The target is a Peptidase C51 domain-containing protein from Actinomycetota.

Target sequence: MLAILLSGPYAQPAHADAAPAPAPALRTAAFDASGYPWPAQDGWALDGHGYWEGECTSFVAWALRHDGRPRSKWPDFLGNAWHWTGSALVTMPQPGDVAQWDAGYDGADSLGHVAYVVGANAGGTYIVDEYNWYTFHRFDTRVIAPNEPSRYLRF

Starting minibinder sequence: QEFTPEEREVQGEEFVEDEIPDMREALEEMRAEGDPIAEALERFLELFDQSMEAAFNDPEVREHGPEIMERVWEYRYRQRRRRLAAAQ

Co-folded model of the target and the binder:
């Protein structure tokens, strides 16, 4: 079979235009994080979706499968966190968007990092649910500044 | 548990690009500290150079896999701390 495409399937998605935000409100995620199947995974196990159980990628991909979006939007097999691309980049994330850090950016390690946006505060910060940031393969929730990640992805 | 064909393709590329360099650096630090898990990580790296499937499925590697992953994570965490300190 001949190689037909000279560029990979990961052309940068078009930026979503920022809509005027309604008055800021804290919104909760559509999923319950306690439903993640591997909350204390000690390592060396694959989640069946292209990620290691307990890694930030496994958790965020799980969250995206469980927040009510159609199956066509589920991000299996995207690689390490800094490799992820979504359908669009957004400047004003909403619950369901993904905060992404490039490798080594603002505290992320050599694999990058992803976190699931669960809400926004009136002061302009965001709330994320994540794994593997503070403690090996463990859950946490953080408040982040808008520019703390490298970008925000929409799936 | 073994990789699916799709997982093997993705994991192979990522391990060469993202994981193996960190594992080699972590191994050097582990050896210097006398960490007994260093032997299992060294075995993984030697096998990976020959066969990714053999490396991931080796019984000694699998027995110590969790400790290998945690050690590499700890190495990355220390590197993050060093980068932050150097930027100040």
């Amino acid at each position: 079979m001949l190689a037909i495409l000279l560029s990979g399937p990961y052309a940068q998605p078009a930026h979503a235009d920022a809509a005027p935000a309604p008055a800021p409100a804290l919104r909760t995620a559509a999923f319950d994080a306690s439903g993640y199947p591997w909350p204390a995974q000690d390592g060396w196990a694959l989640d069946g979706h292209g990620y290691w159980e307990g890694e930030c990628t496994s958790f965020v991909a799980w969250a995206l499968r469980h927040d009510g979006r159609p199956r066509s939007k589920w991000p299996d097999f995207l690689g390490n966190a800094w490799h992820w691309t979504g359908s669009a980049l957004v400047t004003m994330p909403q619950p369901g968007d993904v905060a992404q850090w490039d490798a080594g950016y603002d505290g992320a390690d050599s694999l990058g990092h992803v976190a699931y946006v669960v809400g926004a505060n009136a002061g302009g910060t965001y709330i994320v649910d994540e794994y593997n940031w503070y403690t090996f393969h463990r859950f946490d929730t953080r408040v982040i500044a808008p520019n703390e990640p490298s970008r925000y992805l929409r799936f | 548990q073994e990789f699916t064909p799709e997982e093997r393709e993705v994991q192979g590329e990522e391990f060469v690009e993202d994981e193996i360099p960190d594992m080699r650096e972590a191994l050097e630090e582990m050896r210097a500290e006398g960490d007994p898990i260093a032997e299992a990580l060294e075995r993984f790296l030697e096998l990976f150079d020959q066969s990714m499937e053999a490396a991931f499925n080796d019984p000694e590697v699998r027995e110590h896999g969790p400790e290998i992953m945690e050690r590499v994570w700890e190495y990355r965490y220390r590197q993050r701390r060093r980068r932050l300190a150097a930027a100040q």

Every structure and binding outcome described here was computed, and none was measured.

## Step 1: Position 70

The mutation E70->V, in binder helix 4, was predicted to improve binding greatly. Both side chains lay against target F136, so the gain plausibly came from removing a carboxylate beside an aromatic ring. Elsewhere, binder Q11 reached target G50 and Y51, and binder E14 gained a hydrogen bond to target H83. This variant became the current lead.

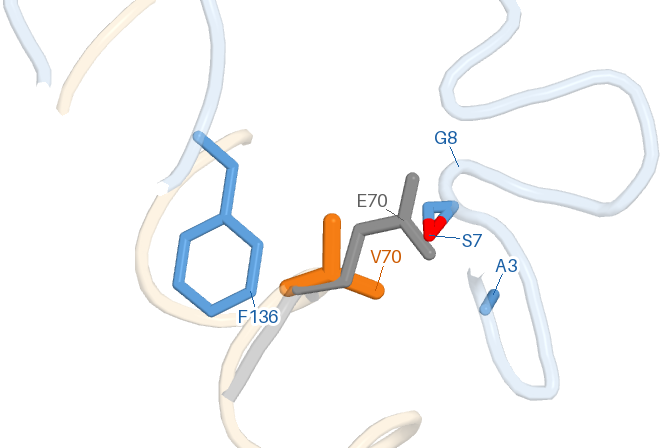
E70->V near target F136, with the old binder overlaid on the new pose; the old side chain is gray, the new one orange and target residues blue. The close-ups each come from a single predicted structure, whose polar contacts are dashed; the discussion ignores those that don't recur across predictions.

## Step 2: Position 18

D18->E, in helix 1, ranked far worse than the current lead and was dropped. The aspartate had hydrogen-bonded to target N80 and W82 and touched L111. The longer glutamate kept N80 but traded the others for H83, while binder E6 and V10 lost target F77. In this setting, the extra reach may have unsettled the helix.

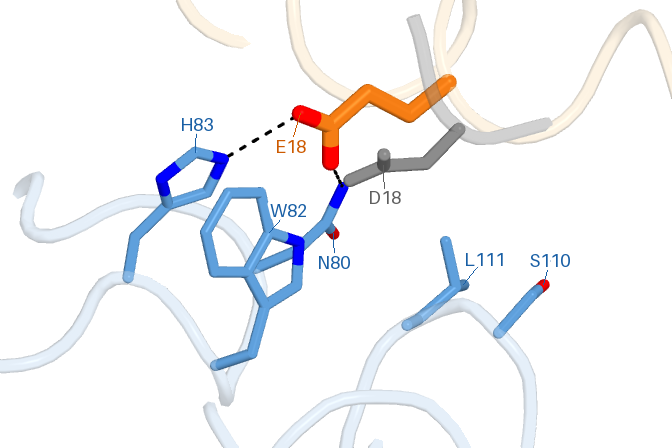
D18->E beside target N80, W82, H83 and L111.

## Step 3: Positions 3 and 18

Together, F3->Y and D18->E were expected to reduce affinity sharply, and neither was kept. In the binder's opening loop, F3 had rested on target L46 and W52, whereas the more polar tyrosine found no lasting partner. E18 hydrogen-bonded to target N80, W82 and H83, but the binder shifted. Since D18->E had already fared badly alone, the tyrosine's share was unclear.

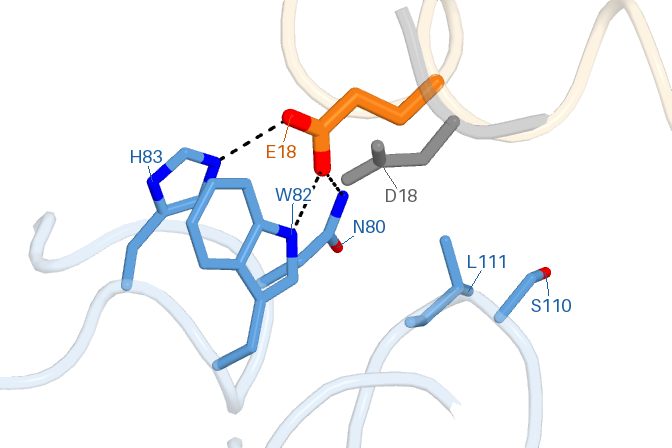
D18->E with target N80, W82, H83 and S110.

## Step 4: Position 66

With P66->S in helix 4, the design ranked far lower, so the proline stayed. It had touched target D42 and G43, and the serine variant could not be placed reliably on the target. Proline's rigid ring may have helped shape this end of the helix in this background, though the contacts could not establish that.

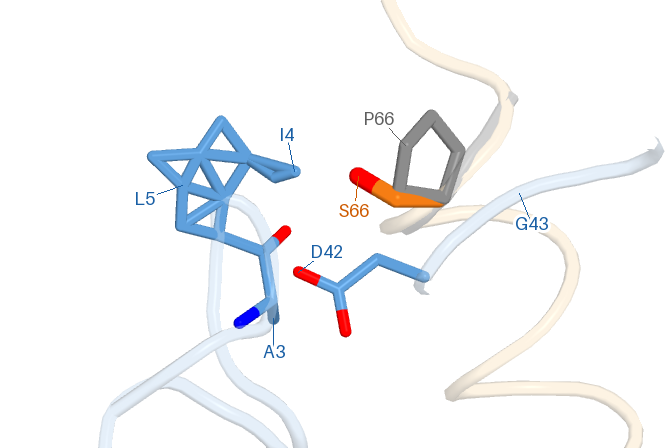
P66->S, overlaid on the earlier pose near target D42 and G43.

## Step 5: Positions 11 and 18

Q11->F combined with D18->E was predicted to improve binding, and the pair entered the current lead. In helix 1, Q11 had contacted target G50 and Y51, hydrogen-bonding to the latter's backbone. Phenylalanine instead met target L46 and W52, nonpolar partners well suited to its ring. E18 hydrogen-bonded to target N80, W82 and H83.

Only Q11->F separated this variant from that of step 2, so it accounted for the reversal, perhaps by anchoring the helix. Whether glutamate itself helped remained unknown.

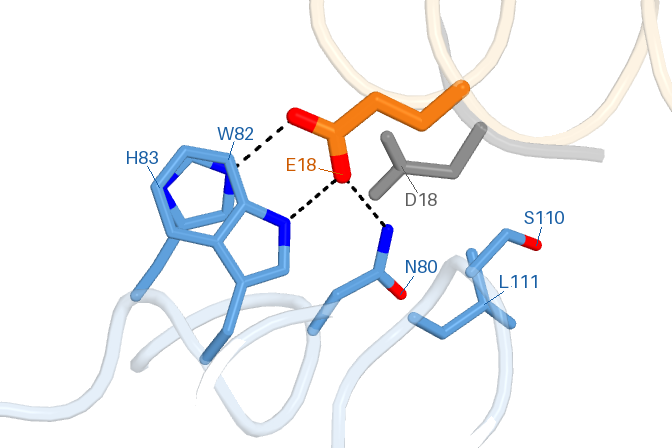
D18->E among target N80, W82, H83 and L111.

## Step 6: Position 10

V10->M, also in helix 1, ranked worse and was set aside. Methionine preserved valine's contact with target F77 and added G50, but binder E14 no longer lay against target H83. The added contact may not have repaid that loss or the cost of ordering a flexible side chain.

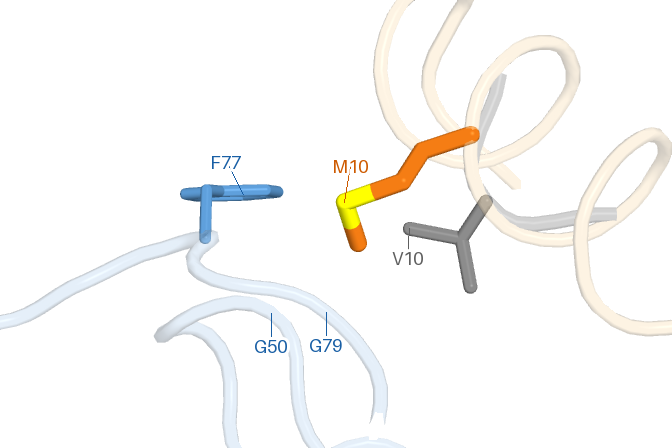
V10->M near target G50, F77 and G79, with the old binder overlaid on the new pose.

## Step 7: Positions 66, 70 and 75

The helix 4 mutations P66->S, V70->R and Y75->W were together expected to enhance affinity, and all passed into the current lead. S66 still touched target D42, and R70 stayed against target F136, a ring with which arginine can interact favorably. Neither residue at binder position 75 held a stable target contact, while binder W73 added close contact with target N132.

The contacts hardly explained the gain, and no single mutation could be credited. Serine, so costly in step 4, was tolerated in this new context.

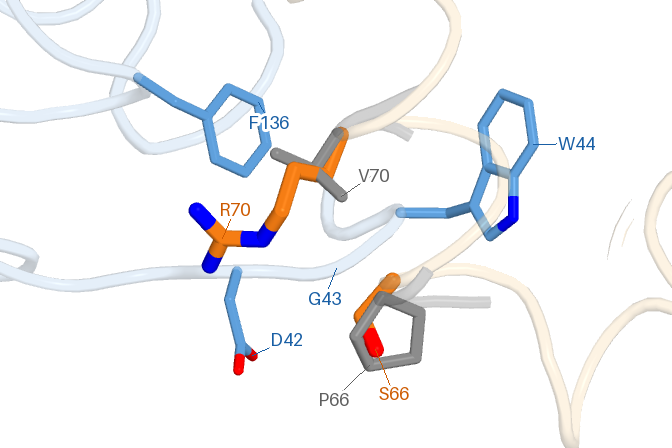
P66->S and V70->R with target D42, G43, W44 and F136.

## Step 8: Positions 44, 56 and 70

F44->W, F56->I and R70->A were jointly predicted to impair binding severely and were discarded. Binder F44 in helix 2 and F56 in helix 3 had both leaned on target W44, with F56 also reaching W52, and R70 had met target F136. No dependable bound arrangement emerged. Reshaping the aromatic cluster may have spoiled its fit, but the mutations' effects could not be separated.

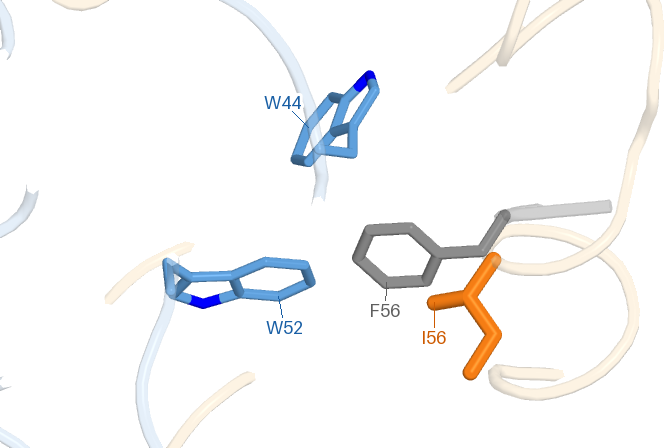
F56->I, overlaid on the earlier pose beside target W44 and W52.

## Step 9: Position 80

R80->G, in helix 4, ranked far below the current lead and was rejected. The arginine had hydrogen-bonded to the backbone of target G107 and W133 while lying along those residues, A108 and D109. Glycine retained none of this, the binder moved, and its E6 and V10 lost target F77. The long, hydrogen-donating side chain appeared to be an anchor, although glycine may also have weakened the helix.

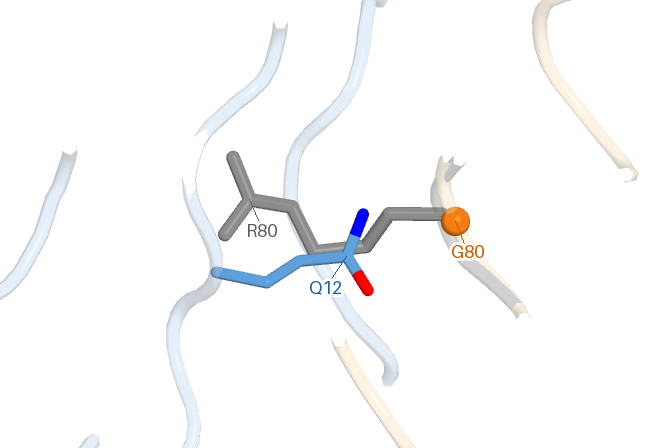
R80->G near target Q12, with the old binder overlaid on the new pose.

## Step 10: Positions 14 and 70

E14->N with R70->F left predicted affinity about the same, and the current lead stood. In helix 1, asparagine kept the glutamate's hydrogen bonding to target N80, backbone included, but lost G79 and H83. Phenylalanine took over the contact with target F136. Neither original charge seemed essential, though opposing effects could have cancelled.

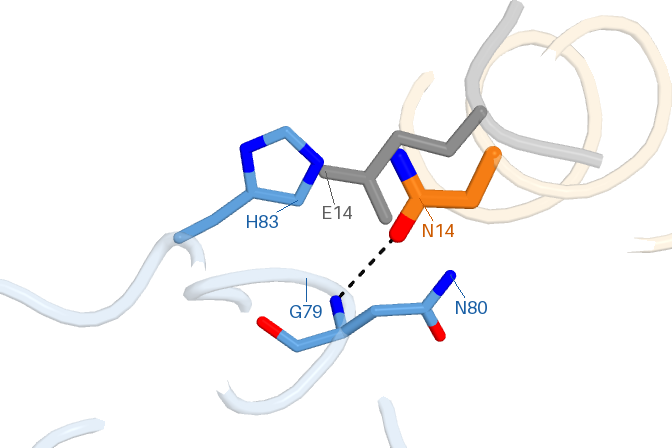
E14->N beside target G79, N80 and H83.

## Step 11: Positions 6, 56 and 69

A large loss of affinity was expected from E6->V, F56->M and M69->L, which were not retained. V6 in helix 1 still touched target F77, and M56 still met target W44 and W52. In helix 4, L69 kept methionine's contacts with target G43, W44 and F136 but missed H137. The binder also shifted, suggesting that side-chain shape mattered even where the partners were largely unchanged.

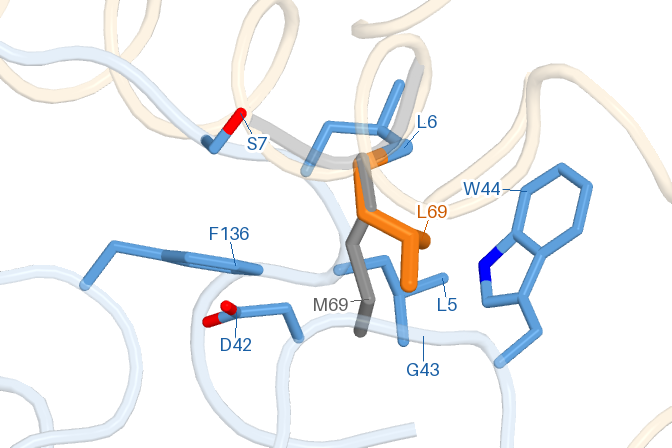
M69->L near target G43, W44 and F136, with the old binder overlaid on the new pose.

## Step 12: Positions 56 and 80

The pair F56->K and R80->M ranked far worse and went no further. Its position on the target was too uncertain for contacts to be assigned. Lysine put a charge where a ring had met target W44 and W52, and methionine's side chain could not donate hydrogen bonds to the backbone of target G107 and W133. Either change might have sufficed.

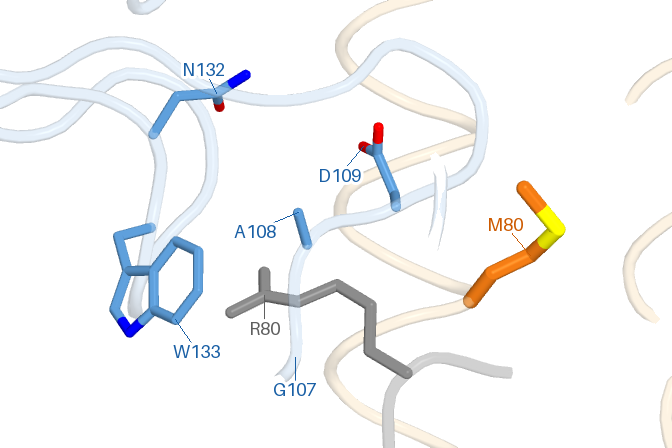
R80->M, overlaid on the earlier pose near target G107, D109 and W133.

## Step 13: Positions 14, 23 and 76

E14->D, M23->S and R76->L were predicted to impair binding greatly, leaving the current lead in place. E14 had hydrogen-bonded to target N80 and H83, M23 in helix 1 had touched target W44, and R76 in helix 4 had lain against target D109 and L111. The variant had no credible placement. Shorter reach, lost nonpolar surface and the removal of a positive charge near D109 were all possible causes.

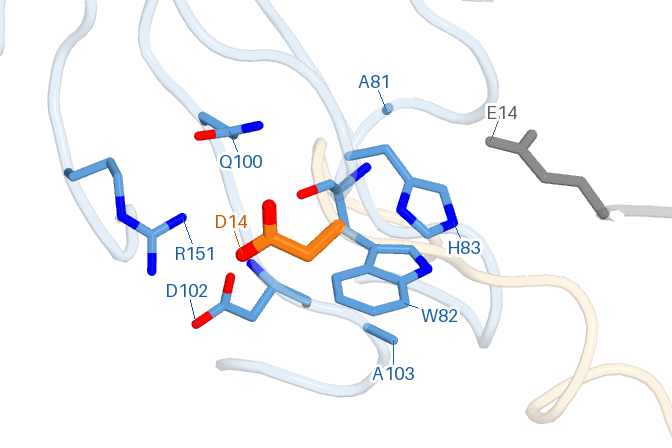
E14->D, overlaid on the earlier pose with target A81, W82 and H83.

## Step 14: Positions 18 and 77

E18->S together with Y77->W ranked lower, and both were dropped. Serine only grazed the target, losing the hydrogen bonds to N80, W82 and H83, probably for lack of reach; binder E17 took up contact with W82 and H83. In helix 4, Y77 had brushed target W133 and Y134, whereas tryptophan made no persistent contact. Either mutation could have contributed.

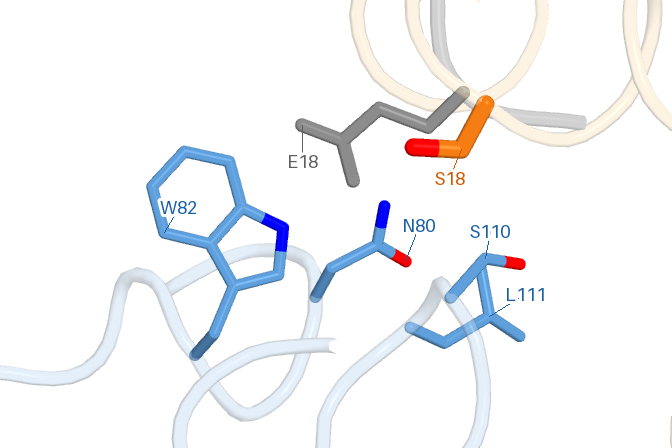
E18->S near target N80, W82, S110 and L111, with the old binder overlaid on the new pose.

## Step 15: Positions 10 and 14

With V10->F and E14->Q, the design ranked about level with the current lead and did not replace it. F10 extended valine's contact with target F77 to L78 and G79. Q14 still touched target G79 and H83 and bonded to the N80 backbone, but lost the side-chain hydrogen bonds to N80 and H83. Broader nonpolar contact may have offset the polar loss.

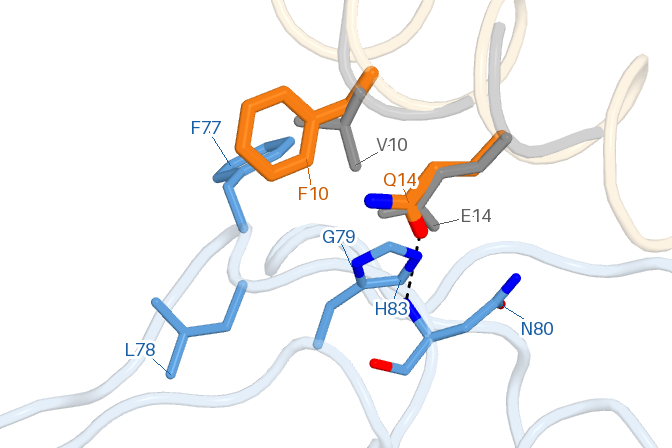
V10->F and E14->Q along target F77, L78, G79, N80 and H83.

## Step 16: Position 80

R80->Q was expected to reduce affinity greatly, so arginine remained. Glutamine touched target G107 and A108 but formed neither backbone hydrogen bond and missed D109 and W133. The binder shifted, its M69 losing target H137 and its R70 losing target F136. Together with the glycine and methionine variants, this suggested that the site needed arginine's combination of length, charge and hydrogen-bond donors.

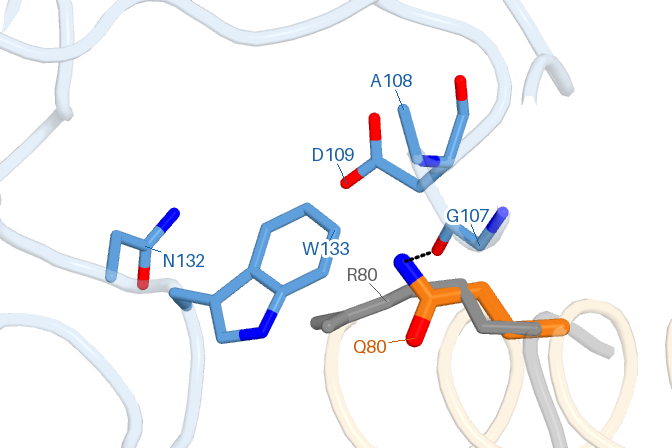
R80->Q with target G107, A108, D109 and W133.

## Step 17: Position 77

Y77->V was predicted to impair binding and was not adopted. Valine lost the tyrosine's faint contact with target W133 and Y134, while binder R80 lost target D109 and binder L84 lost target G107. Since tryptophan had also appeared in a poorer variant, tyrosine's particular shape may have supported this end of helix 4.

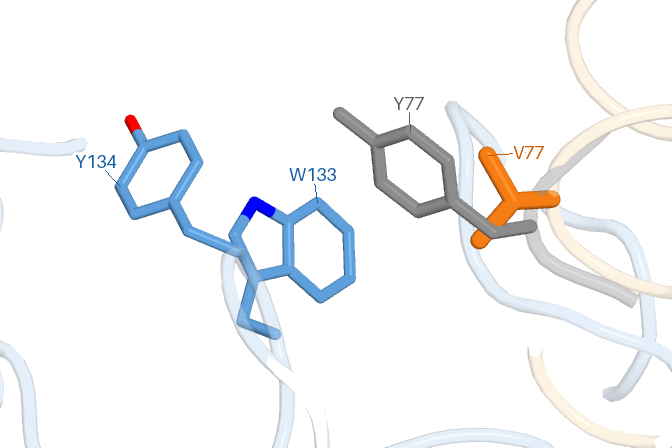
Y77->V beside target W133 and Y134.

## The design and its interface

The best design overall came from step 7. It carried Q11->F, D18->E, P66->S, E70->R and Y75->W, ranked far higher than the start and had a confidently predicted interface.

Final sequence: QEFTPEEREVFGEEFVEEEIPDMREALEEMRAEGDPIAEALERFLELFDQSMEAAFNDPEVREHGSEIMRRVWEWRYRQRRRRLAAAQ

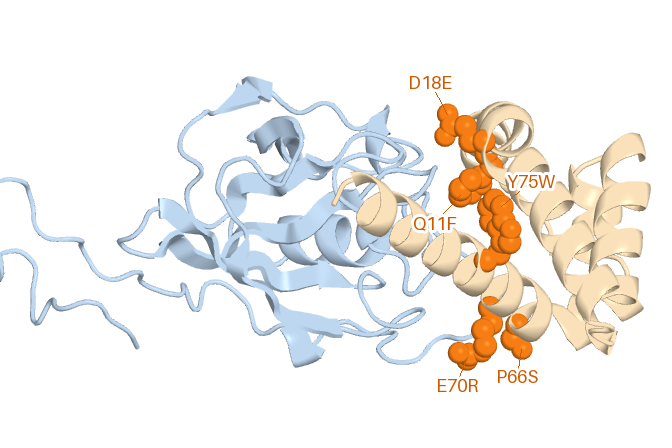
The whole final complex, with the target pale blue, the binder pale orange and side chains that differ from the start as orange spheres.

The predictions favored nonpolar side chains around the target's exposed rings. Binder F3 and F11 covered target L46 and W52, and binder M23, F44, F56, I68 and M69 gathered around target W44. Phenylalanine at 11 had the most direct support, while every replacement of F56 fared badly, always alongside other mutations. Binder W73 contacted target N132 and Y134 through F136. Against F136, binder position 70 accepted valine, arginine or phenylalanine, and glutamate was disfavored.

Among polar contacts, the predictions most clearly favored arginine at binder position 80, bonding to the backbone of target G107 and W133. The target's N80, W82 and H83 patch suited hydrogen-bonding side chains at binder positions 14 and 18, with some latitude at 14 and with glutamate at 18 favored only in the company of F11.

The changes to avoid, by these predictions, were replacing binder R80, disturbing the cluster around target W44, and introducing methionine at binder position 10 or valine at 77. Glutamate at 18 and serine at 66 were each heavily penalized alone yet belonged to the best design, so their predicted value depended on the rest of the binder.